The target is a YbjN domain-containing protein from the Bacteroidota/Chlorobiota group.

Target sequence: MAVTREQVEDMINQYVASVGLTKEGTFNEQRRAWYWTIGSAKIEVFVQSIPMKDGTERYFLRIFSPLMQVPKSNEQQFYRHLLELNDSKLGVKMTIMPGSDTVYATYERDIQGIDYNEVCTCIADLEWWADTLDDQLKNQYLGR

Starting minibinder, 90 residues: MSEIDKKFFKLLDKREEKLEEYKKKYSEEELKEIYYDILLEFAGKISDFLKNEVDNDEDLDEDEKEWEKSKIETFAYQEIDELFYYVLGL

The two are predicted to dock like this:
């Protein structure tokens, strides 16, 4: 039984309600994306549609949190450290989008077979890592 | 809807016109080789323009500006990435 984009989006609304937020306070209808903050972390969640060659679509749950800008110095050490974090932080990856200096904590997953508990876990795990890593990386690279 | 969002959606509406211009200029095989570079340039230009508009918004403090700029970035690349898969049949 295929999970629909709309069902996953309803699960996102259920998650935000479960943590004391509202659809009205988090959802941007024009962008079809949810935005909120928790601790120091800024969280963005949406479902992305990927059209396939055969005319079908795949859908991915995507979660983003901007952490910091790439520092002006020690970039080689910084990039190495991000790669090491990608190995040690299960289910979360550090990325820089093409043409950007913003470092993100991010997660994406095909929605096939996903349920509410999995949506909650994916979001909560990224919230925790983003909140933890935001302060850690800023202190290490911007504080000195 | 904010002024930034209005500008964003106006710029996105032009993406299909740009794509049709490239389809007239390049064969399908040539487009597959260069399409991602074209999309990155287009998304990057939209993102940079709108980020500059955010930086000039006197109603936002610095934390709000950084948050809004990240939202612009993720949305711009998401929209262009979806079109990339559609055009190239990936």
């Amino acid at each position: 039984m295929a999970v629909t984009r709309e069902q996953v989006e309803d699960m996102i609304n259920q998650y935000v309600a479960s943590v004391g937020l509202t659809k009205e306070g988090t959802f941007n209808e024009q962008r079809r994306a949810w935005y909120w903050t928790i601790g120091s972390a800024k969280i963005e969640v949406f479902v992305q549609s990927i059209p396939m060659k055969d005319g079908t679509e795949r859908y991915f749950l995507r979660i983003f949190s901007p952490l910091m800008q790439v520092p002006k110095s020690n970039e080689q050490q910084f990039y190495r450290h991000l790669l090491e974090l990608n190995d040690s932080k299960l289910g979360v990856k550090m990325t820089i989008m093409p043409g950007s200096d913003t470092v993100y904590a991010t997660y994406e997953r095909d929605i096939q077979g996903i349920d509410y508990n999995e949506v909650c876990t994916c979001i909560a795990d990224l919230e925790w890592w983003a909140d933890t890593l935001d302060d850690q990386l800023k202190n290490q690279y911007l504080g000195r | 809807m904010s002024e930034i969002d209005k500008k964003f959606f106006k710029l996105l509406d032009k993406r299909e016109e740009k794509l049709e211009e490239y389809k007239k200029k390049y064969s399908e095989e040539e487009l597959k080789e260069i399409y991602y570079d074209i999309l990155l340039e287009f998304a990057g230009k939209i993102s940079d323009f709108l980020k500059n508009e955010v930086d000039n918004d006197e109603d936002l403090d610095e934390d709000e500006k950084e948050w809004e700029k990240s939202k612009i970035e993720t949305f711009a690349y998401q929209e262009i990435d979806e079109l990339f898969y559609y055009v190239l049949g990936l």

All structures and effects on binding described here are computed predictions, not measurements.

## Variant 1: S70M, D81G, L88V

If S70M, D81G and L88V are made in the binder's third helix, binding is likely to be poorer. Methionine at 70 keeps serine's contacts with the target's P66 and Y104 and reaches its E44, but the binder's W67 loses touch with target I43. G81 gives up a faint contact with target Q48, and position 88 stays out of the interface. Glycine and valine both suit helices less well, which may contribute. The starting sequence remains the working design.

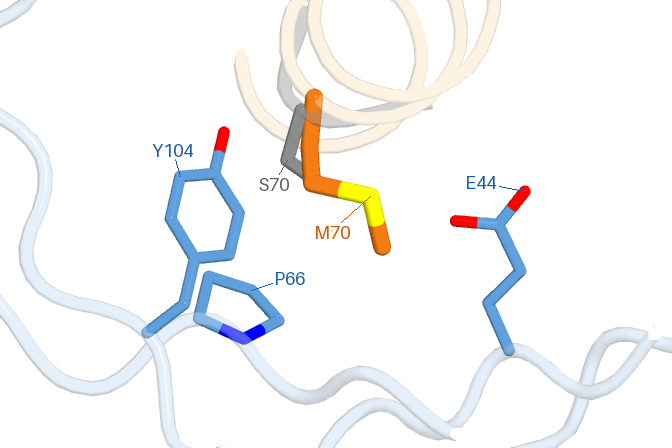
S70M beside target E44, P66 and Y104, with the old side chain in gray, the new one in orange and target residues in blue. Only one of the repeated predictions is pictured each time, with dashes for its possible hydrogen bonds; a bond that most other predictions lack is treated as absent in the text.

## Variant 2: K71Q

K71Q, in helix 3, makes little difference to predicted binding. Glutamine lies against the target's Y35 as lysine did and adds a hydrogen bond to target R31, which also gains a salt bridge from the binder's E68. Extra polar contacts need not pay off, perhaps because they replace interactions with water. K71 stays.

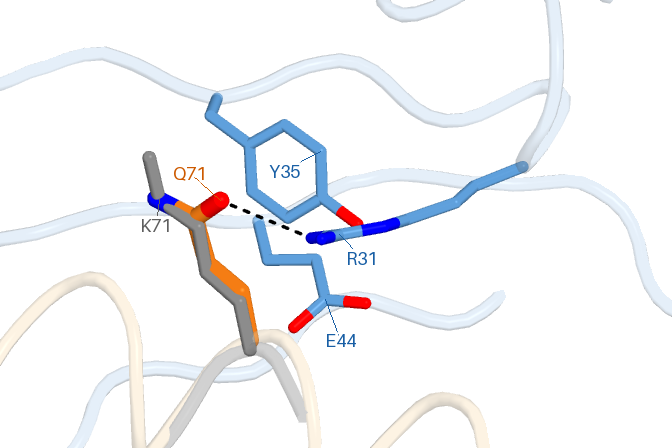
K71Q with target R31, Y35 and E44.

## Variant 3: Y85F

Carrying Y85F, the binder is expected to attach more firmly. Both rings rest on the target's I50 from near the end of helix 3, and dropping the hydroxyl plausibly suits that hydrophobic neighbor. Elsewhere, binder T74 settles against target E44, and binder Q78 gains a backbone hydrogen bond with target Q48, so the benefit may be partly indirect. Y85F joins the working design.

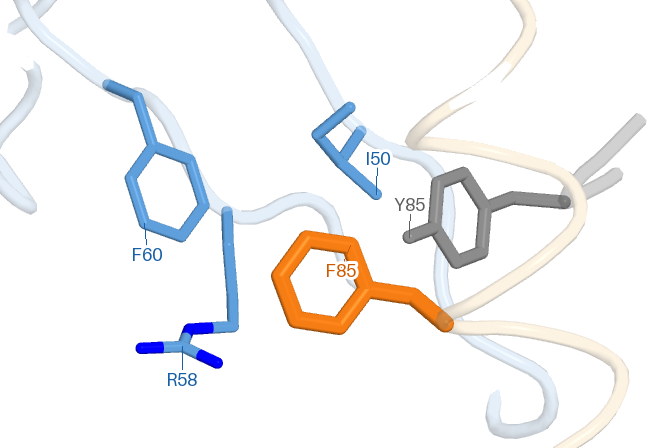
Y85F near target I50, R58 and F60, with the old binder laid onto the new pose.

## Variant 4: D5Q

The binder bearing D5Q is predicted to engage the target less tightly than the working design does. In helix 1, aspartate forms a salt bridge with the target's R31, whereas neutral glutamine only grazes its Q30. The binder's F9 also slips off that same Q30. The missing charge pair is the likeliest cause, and D5 stays.

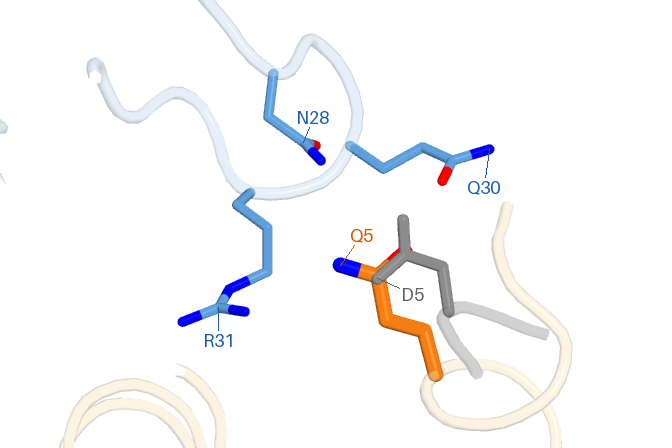
D5Q with target N28, Q30 and R31.

## Variant 5: D5E, E53N, F75S

Swapped into the working design, D5E, E53N and F75S impair modelled binding. The target's R31 loses on two sides: binder E5 keeps the negative charge but not the salt bridge, and S75 in helix 3 hardly reaches the arginine that phenylalanine leaned on. Binder position 53, in helix 2, has no lasting contact either way. A looser hold on R31 could explain the result, and all three swaps are dropped.

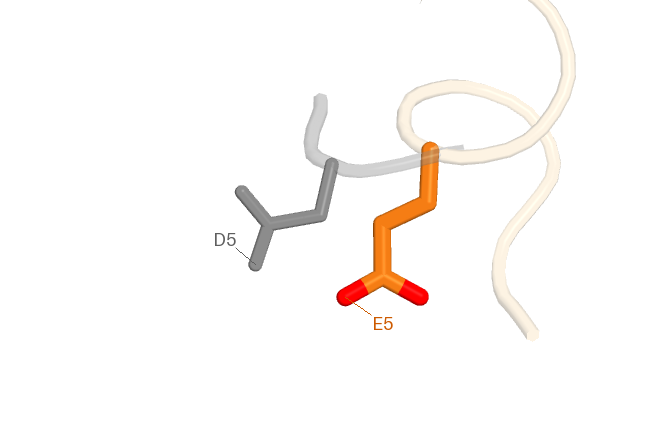
D5E with the old binder laid onto the new pose and no target residue close enough to draw.

## Variant 6: Y36I, L40F, F75I

If Y36I, L40F and F75I are made, binding is likely to be far poorer. In helix 2, I36 loses tyrosine's light touch on the target's P98, while F40 still meets that proline. I75 still sits against target R31. Farther away, binder W67 trades target I43 and P66 for W36, and binder E73 leaves target M97. The new shapes may shift how helix 3 sits, though no single swap can be blamed. None is kept.

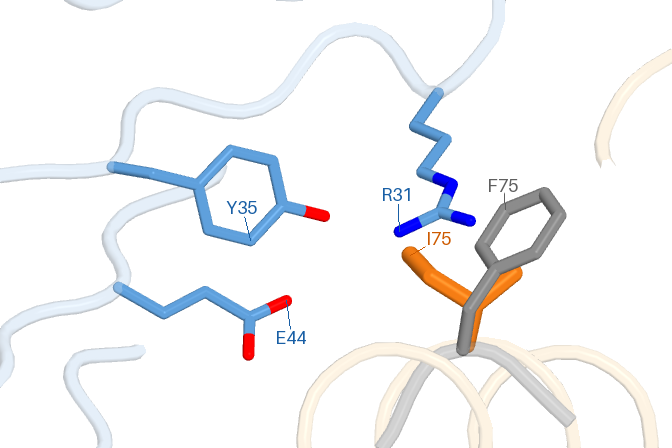
F75I with target R31, Y35 and E44.

## Variant 7: F8Y, E66M

Together, F8Y and E66M make predicted binding worse. Position 8, in helix 1, has no stable contact with either ring. In helix 3, E66 only brushes the target's Q69, while methionine lies against its K42. Removing a negative charge near that lysine might cost something, but the contacts offer no clear explanation. The pair is set aside.

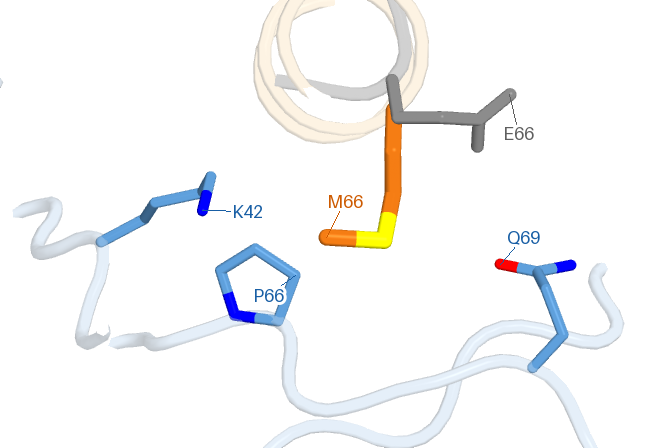
E66M with target K42, P66 and Q69.

## Variant 8: L40S, Y86E

Carrying L40S and Y86E, the binder is expected to attach more firmly. Serine keeps leucine's contact with the target's P98, and the binder's Y36 now rests there too. Position 86, late in helix 3, stays peripheral, skimming target P51 instead of K53. That lysine gains a salt bridge with binder E28, while binder D81 exchanges a salt bridge to target R62 for a hydrogen bond to Q48.

A smaller residue at 40 may let helix 2 settle against the target's loop, and added negative charge may suit the area around K53. Their shares cannot be separated, and both swaps enter the working design.

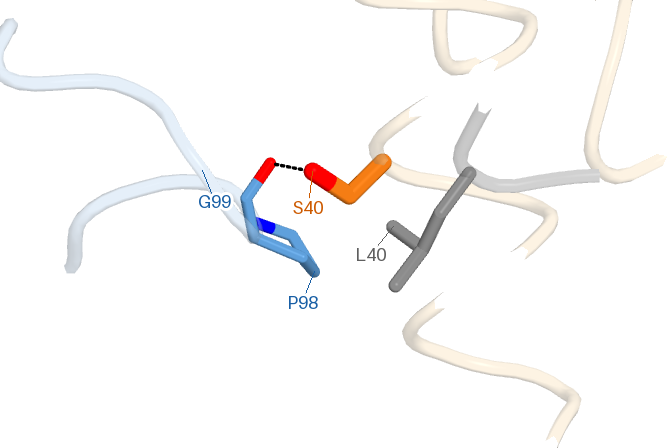
L40S with target P98 and G99.

## Variant 9: F9L, Q78N

The binder bearing F9L and Q78N is predicted to engage the target far less tightly than the working design. In helix 1, L9 loses a slight contact with target Q30. In helix 3, N78 still meets the target's F46 and Q48 and adds hydrogen bonds with Q48 and R62. However, the binder's D5, S40 and E73 lose their respective contacts with target R31, P98 and M97. The shorter amide may gain its bonds at the expense of the wider fit, although F9L could also be responsible. Both are dropped.

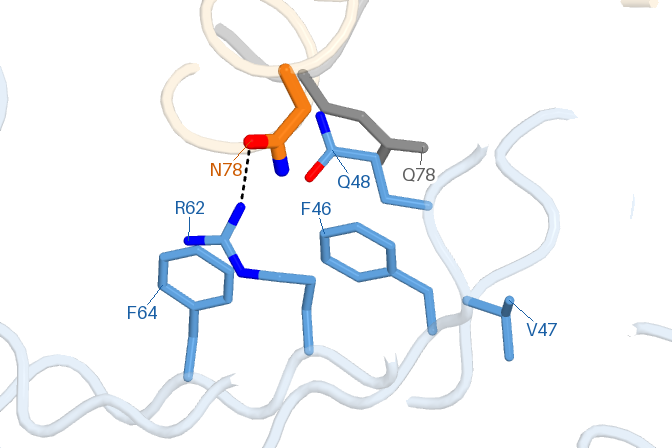
Q78N with target F46, V47, Q48, R62 and F64.

## Variant 10: F85Y

Swapped into the working design, F85Y leaves modelled binding about the same. Phenylalanine touches the target's I50 and P51, while the restored tyrosine keeps only I50. Since removing this hydroxyl helped earlier, its effect seems to depend on the rest of the binder. F85 stays.

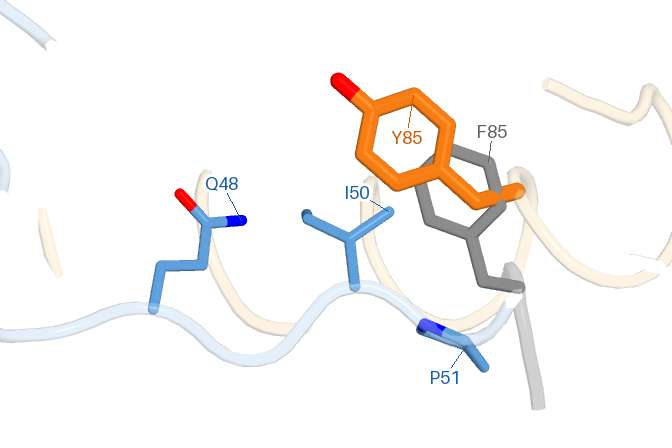
F85Y with target Q48, I50 and P51.

## Variant 11: D63W, K71Y, I72E

If D63W, K71Y and I72E are made in helix 3, binding is likely to be far poorer. Beforehand, D63 pairs with the target's K42, K71 lies along its Y35, and I72 grazes its R31. The variant cannot be placed reliably on the target, so its new contacts are unknown. Losing a salt bridge, adding bulky rings and putting charge at a hydrophobic position could each do harm. The working design is unchanged.

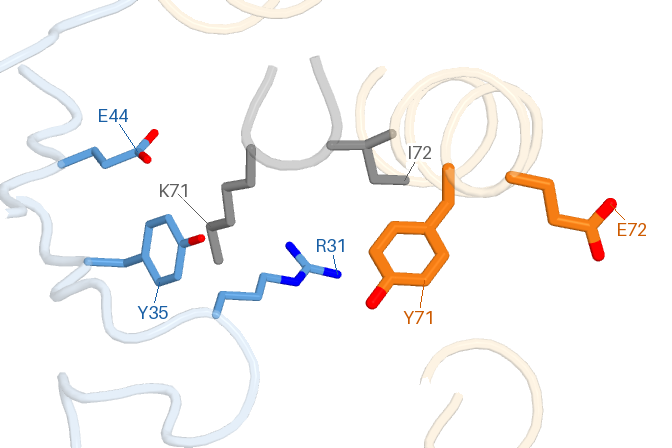
K71Y and I72E near target R31, Y35 and E44, with the variant laid onto the earlier design's pose.

## Variant 12: K32S

K32S, in helix 2, makes no appreciable difference to predicted binding. It removes a positive charge close to the target's K53, leaving a serine with no regular partner. Any relief from repulsion may be offset as the binder's Y36 and S40 come away from target P98. The swap is not carried forward.

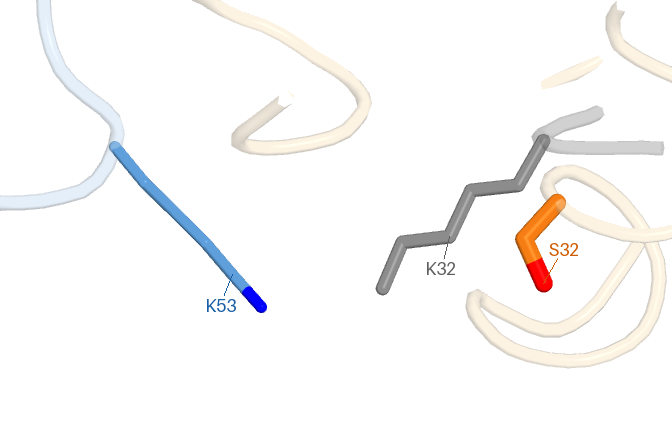
K32S with target K53.

## Variant 13: M1N, Y77M, D81K

Carrying M1N, Y77M and D81K, the binder is expected to attach far less firmly. At the N-terminus, N1 loses methionine's contact with target Q30. In helix 3, M77 still meets the target's M97 but gives up both tyrosine's contact with P98 and its hydrogen bond to that proline's backbone. K81 loses the hydrogen bond to target Q48 and puts a positive charge beside target R62. Repulsion there is a plausible contributor among several, and none of the swaps is kept.

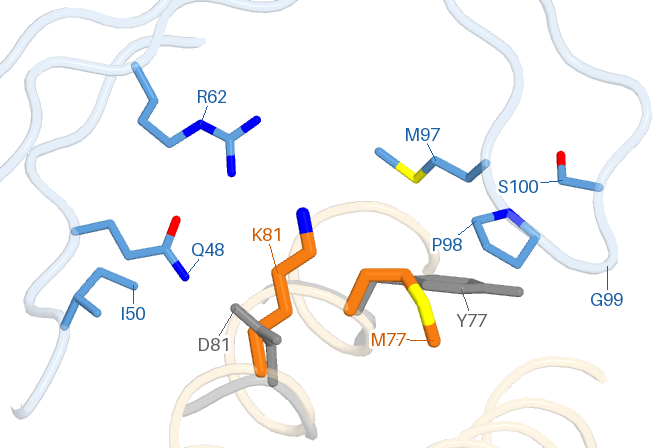
Y77M and D81K with target residues including Q48, R62, M97 and P98.

## Variant 14: E73K, E82L

The binder bearing E73K and E82L, both in helix 3, is predicted to engage the target less tightly than the working design. E73 nestles against the target's M97 and Y104 while hydrogen bonding to S100 and Y104. Lysine bonds to target S100 and T102 but loses the other contacts. L82 meets target P51 where glutamate met Q48. The reduced fit at 73 may matter most, though this pair cannot establish it. Both glutamates stay.

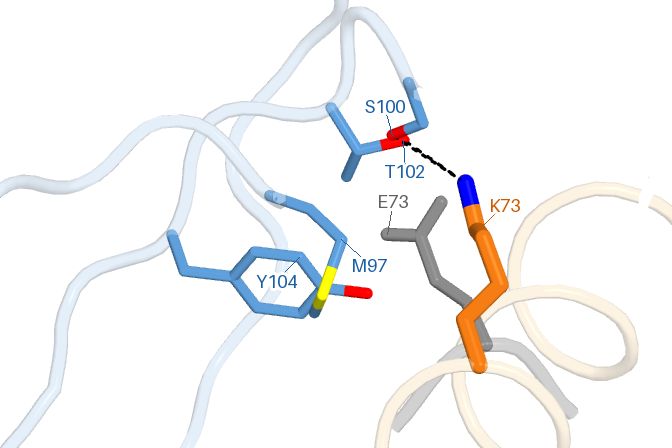
E73K with target M97, S100, T102 and Y104.

## Variant 15: E73T, F75S, D81S

Swapped into the working design, E73T, F75S and D81S weaken modelled binding. T73 only skims the target's M97, S100 and Y104, without glutamate's hydrogen bonds, and S75 again scarcely reaches target R31. S81 preserves the hydrogen bond to target Q48. The shortened side chains at 73 and 75 therefore look like the main cost, and the set is discarded.

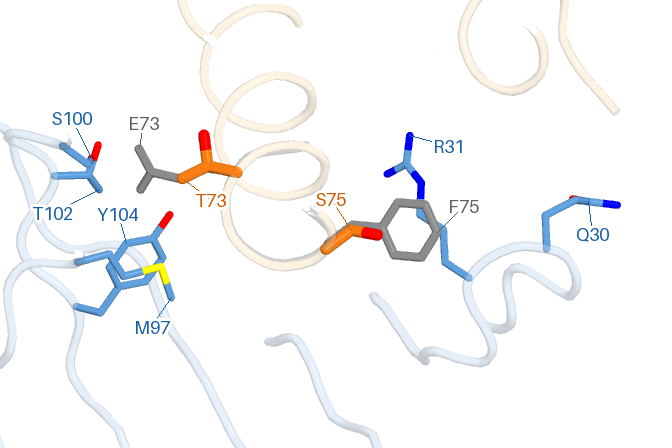
E73T and F75S with target residues including R31, M97, S100 and Y104.

## Variant 16: L39V, Y77W, E82K

If L39V, Y77W and E82K are made, binding is likely to be comparable. V39, in helix 2, no longer reaches the target's P98. W77 covers target M97 and P98 as tyrosine did, though without the backbone hydrogen bond. K82 leaves target Q48 and brushes S49 and P51. Unless opposing effects cancel, this suggests that a broad ring is enough at 77 and that 82 tolerates a reversed charge. The working design stays as it is.

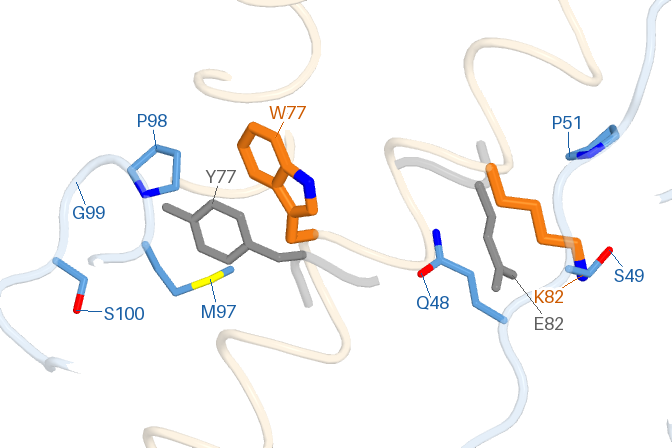
Y77W and E82K with target residues including Q48, S49, P51, M97 and P98.

## Variant 17: G44Q, F75W, D81E

Together, G44Q, F75W and D81E make predicted binding better. In helix 2, Q44 reaches the target's G99 where glycine had no lasting contact, and it may also steady the helix. W75 offers target R31 a larger ring, a surface that generally suits arginine's flat, charged tip. E81 keeps the hydrogen bond to target Q48 and, being a carbon longer than aspartate, also forms a salt bridge with target R62. Any of these could contribute, and all three join the working design.

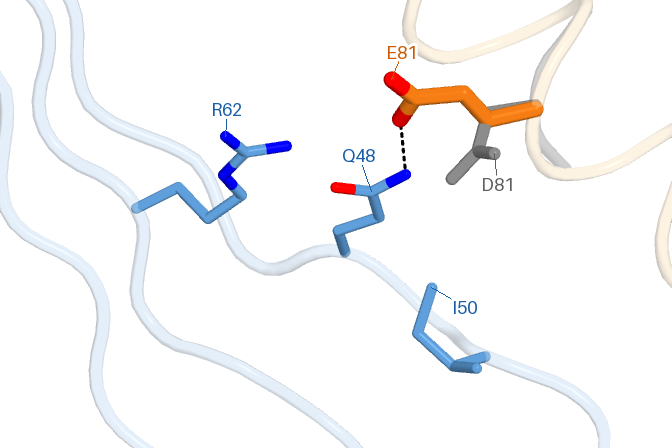
D81E with target Q48, I50 and R62.

## Variant 18: E73D

Carrying E73D, the binder is expected to attach far less firmly. Aspartate retains the charge and the hydrogen bond to target S100, but loses the contacts with target M97 and Y104. The disruption spreads along helix 3: Y77 loses its hydrogen bond to target P98, E81 its salt bridge to target R62, and F85 its contact with target I50. This lone swap suggests that glutamate's length matters greatly here. E73 stays.

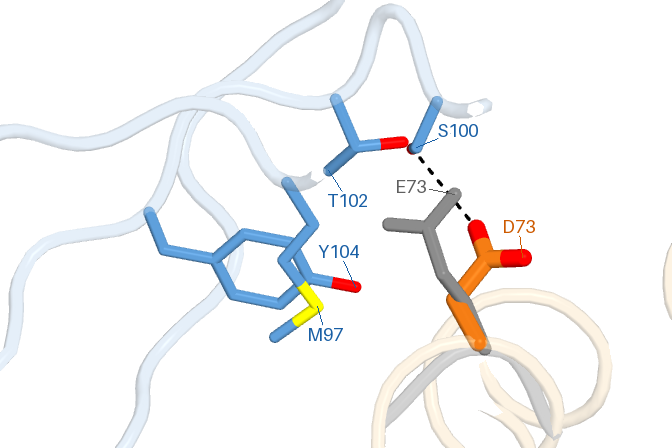
E73D with target M97, S100, T102 and Y104.

## The final design

The best design is variant 17, which carries L40S, G44Q, F75W, D81E, Y85F and Y86E. It is predicted to bind far better than the start, and its interface is modelled with confidence.

Final sequence: MSEIDKKFFKLLDKREEKLEEYKKKYSEEELKEIYYDILSEFAQKISDFLKNEVDNDEDLDEDEKEWEKSKIETWAYQEIEELFFEVLGL

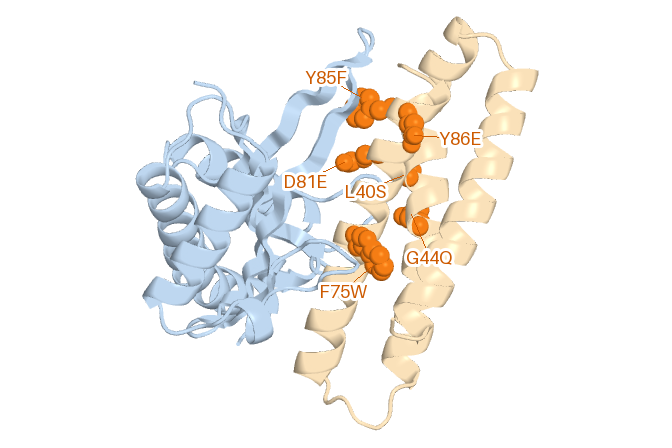
The final complex, with the target in pale blue, the binder in pale orange and side chains that differ from the start as orange spheres.

## What this target wants

The predictions favor a binder that lays helix 3 across the target's strands. The clearest preference is glutamate at 73, which reaches target M97, S100 and Y104 together. Aromatic rings are favored at 75 against target R31, at 77 over target M97 and P98, and at 85 beside target I50 and P51. Glutamate at 81 suits the target's Q48 and R62. The binder's W67, T74 and Q78 also carry the interface, meeting the target's Y35, F64 and F46 respectively, though W67 and T74 were never varied.

Around this core, the models favor aspartate at 5 for target R31 and retain aspartate at 63 for target K42. On helix 2, a small serine at 40 and a glutamine at 44 fit the target's P98 and G99 loop, although both arrived alongside other swaps.

The predictions argue most directly against shortening binder E73 or neutralizing D5. Combined swaps also caution against losing the rings at 75 and 77, shortening Q78, or placing a positive charge at 73 or 81. A new local contact is no guarantee of better predicted binding, especially when contacts elsewhere along the interface are lost.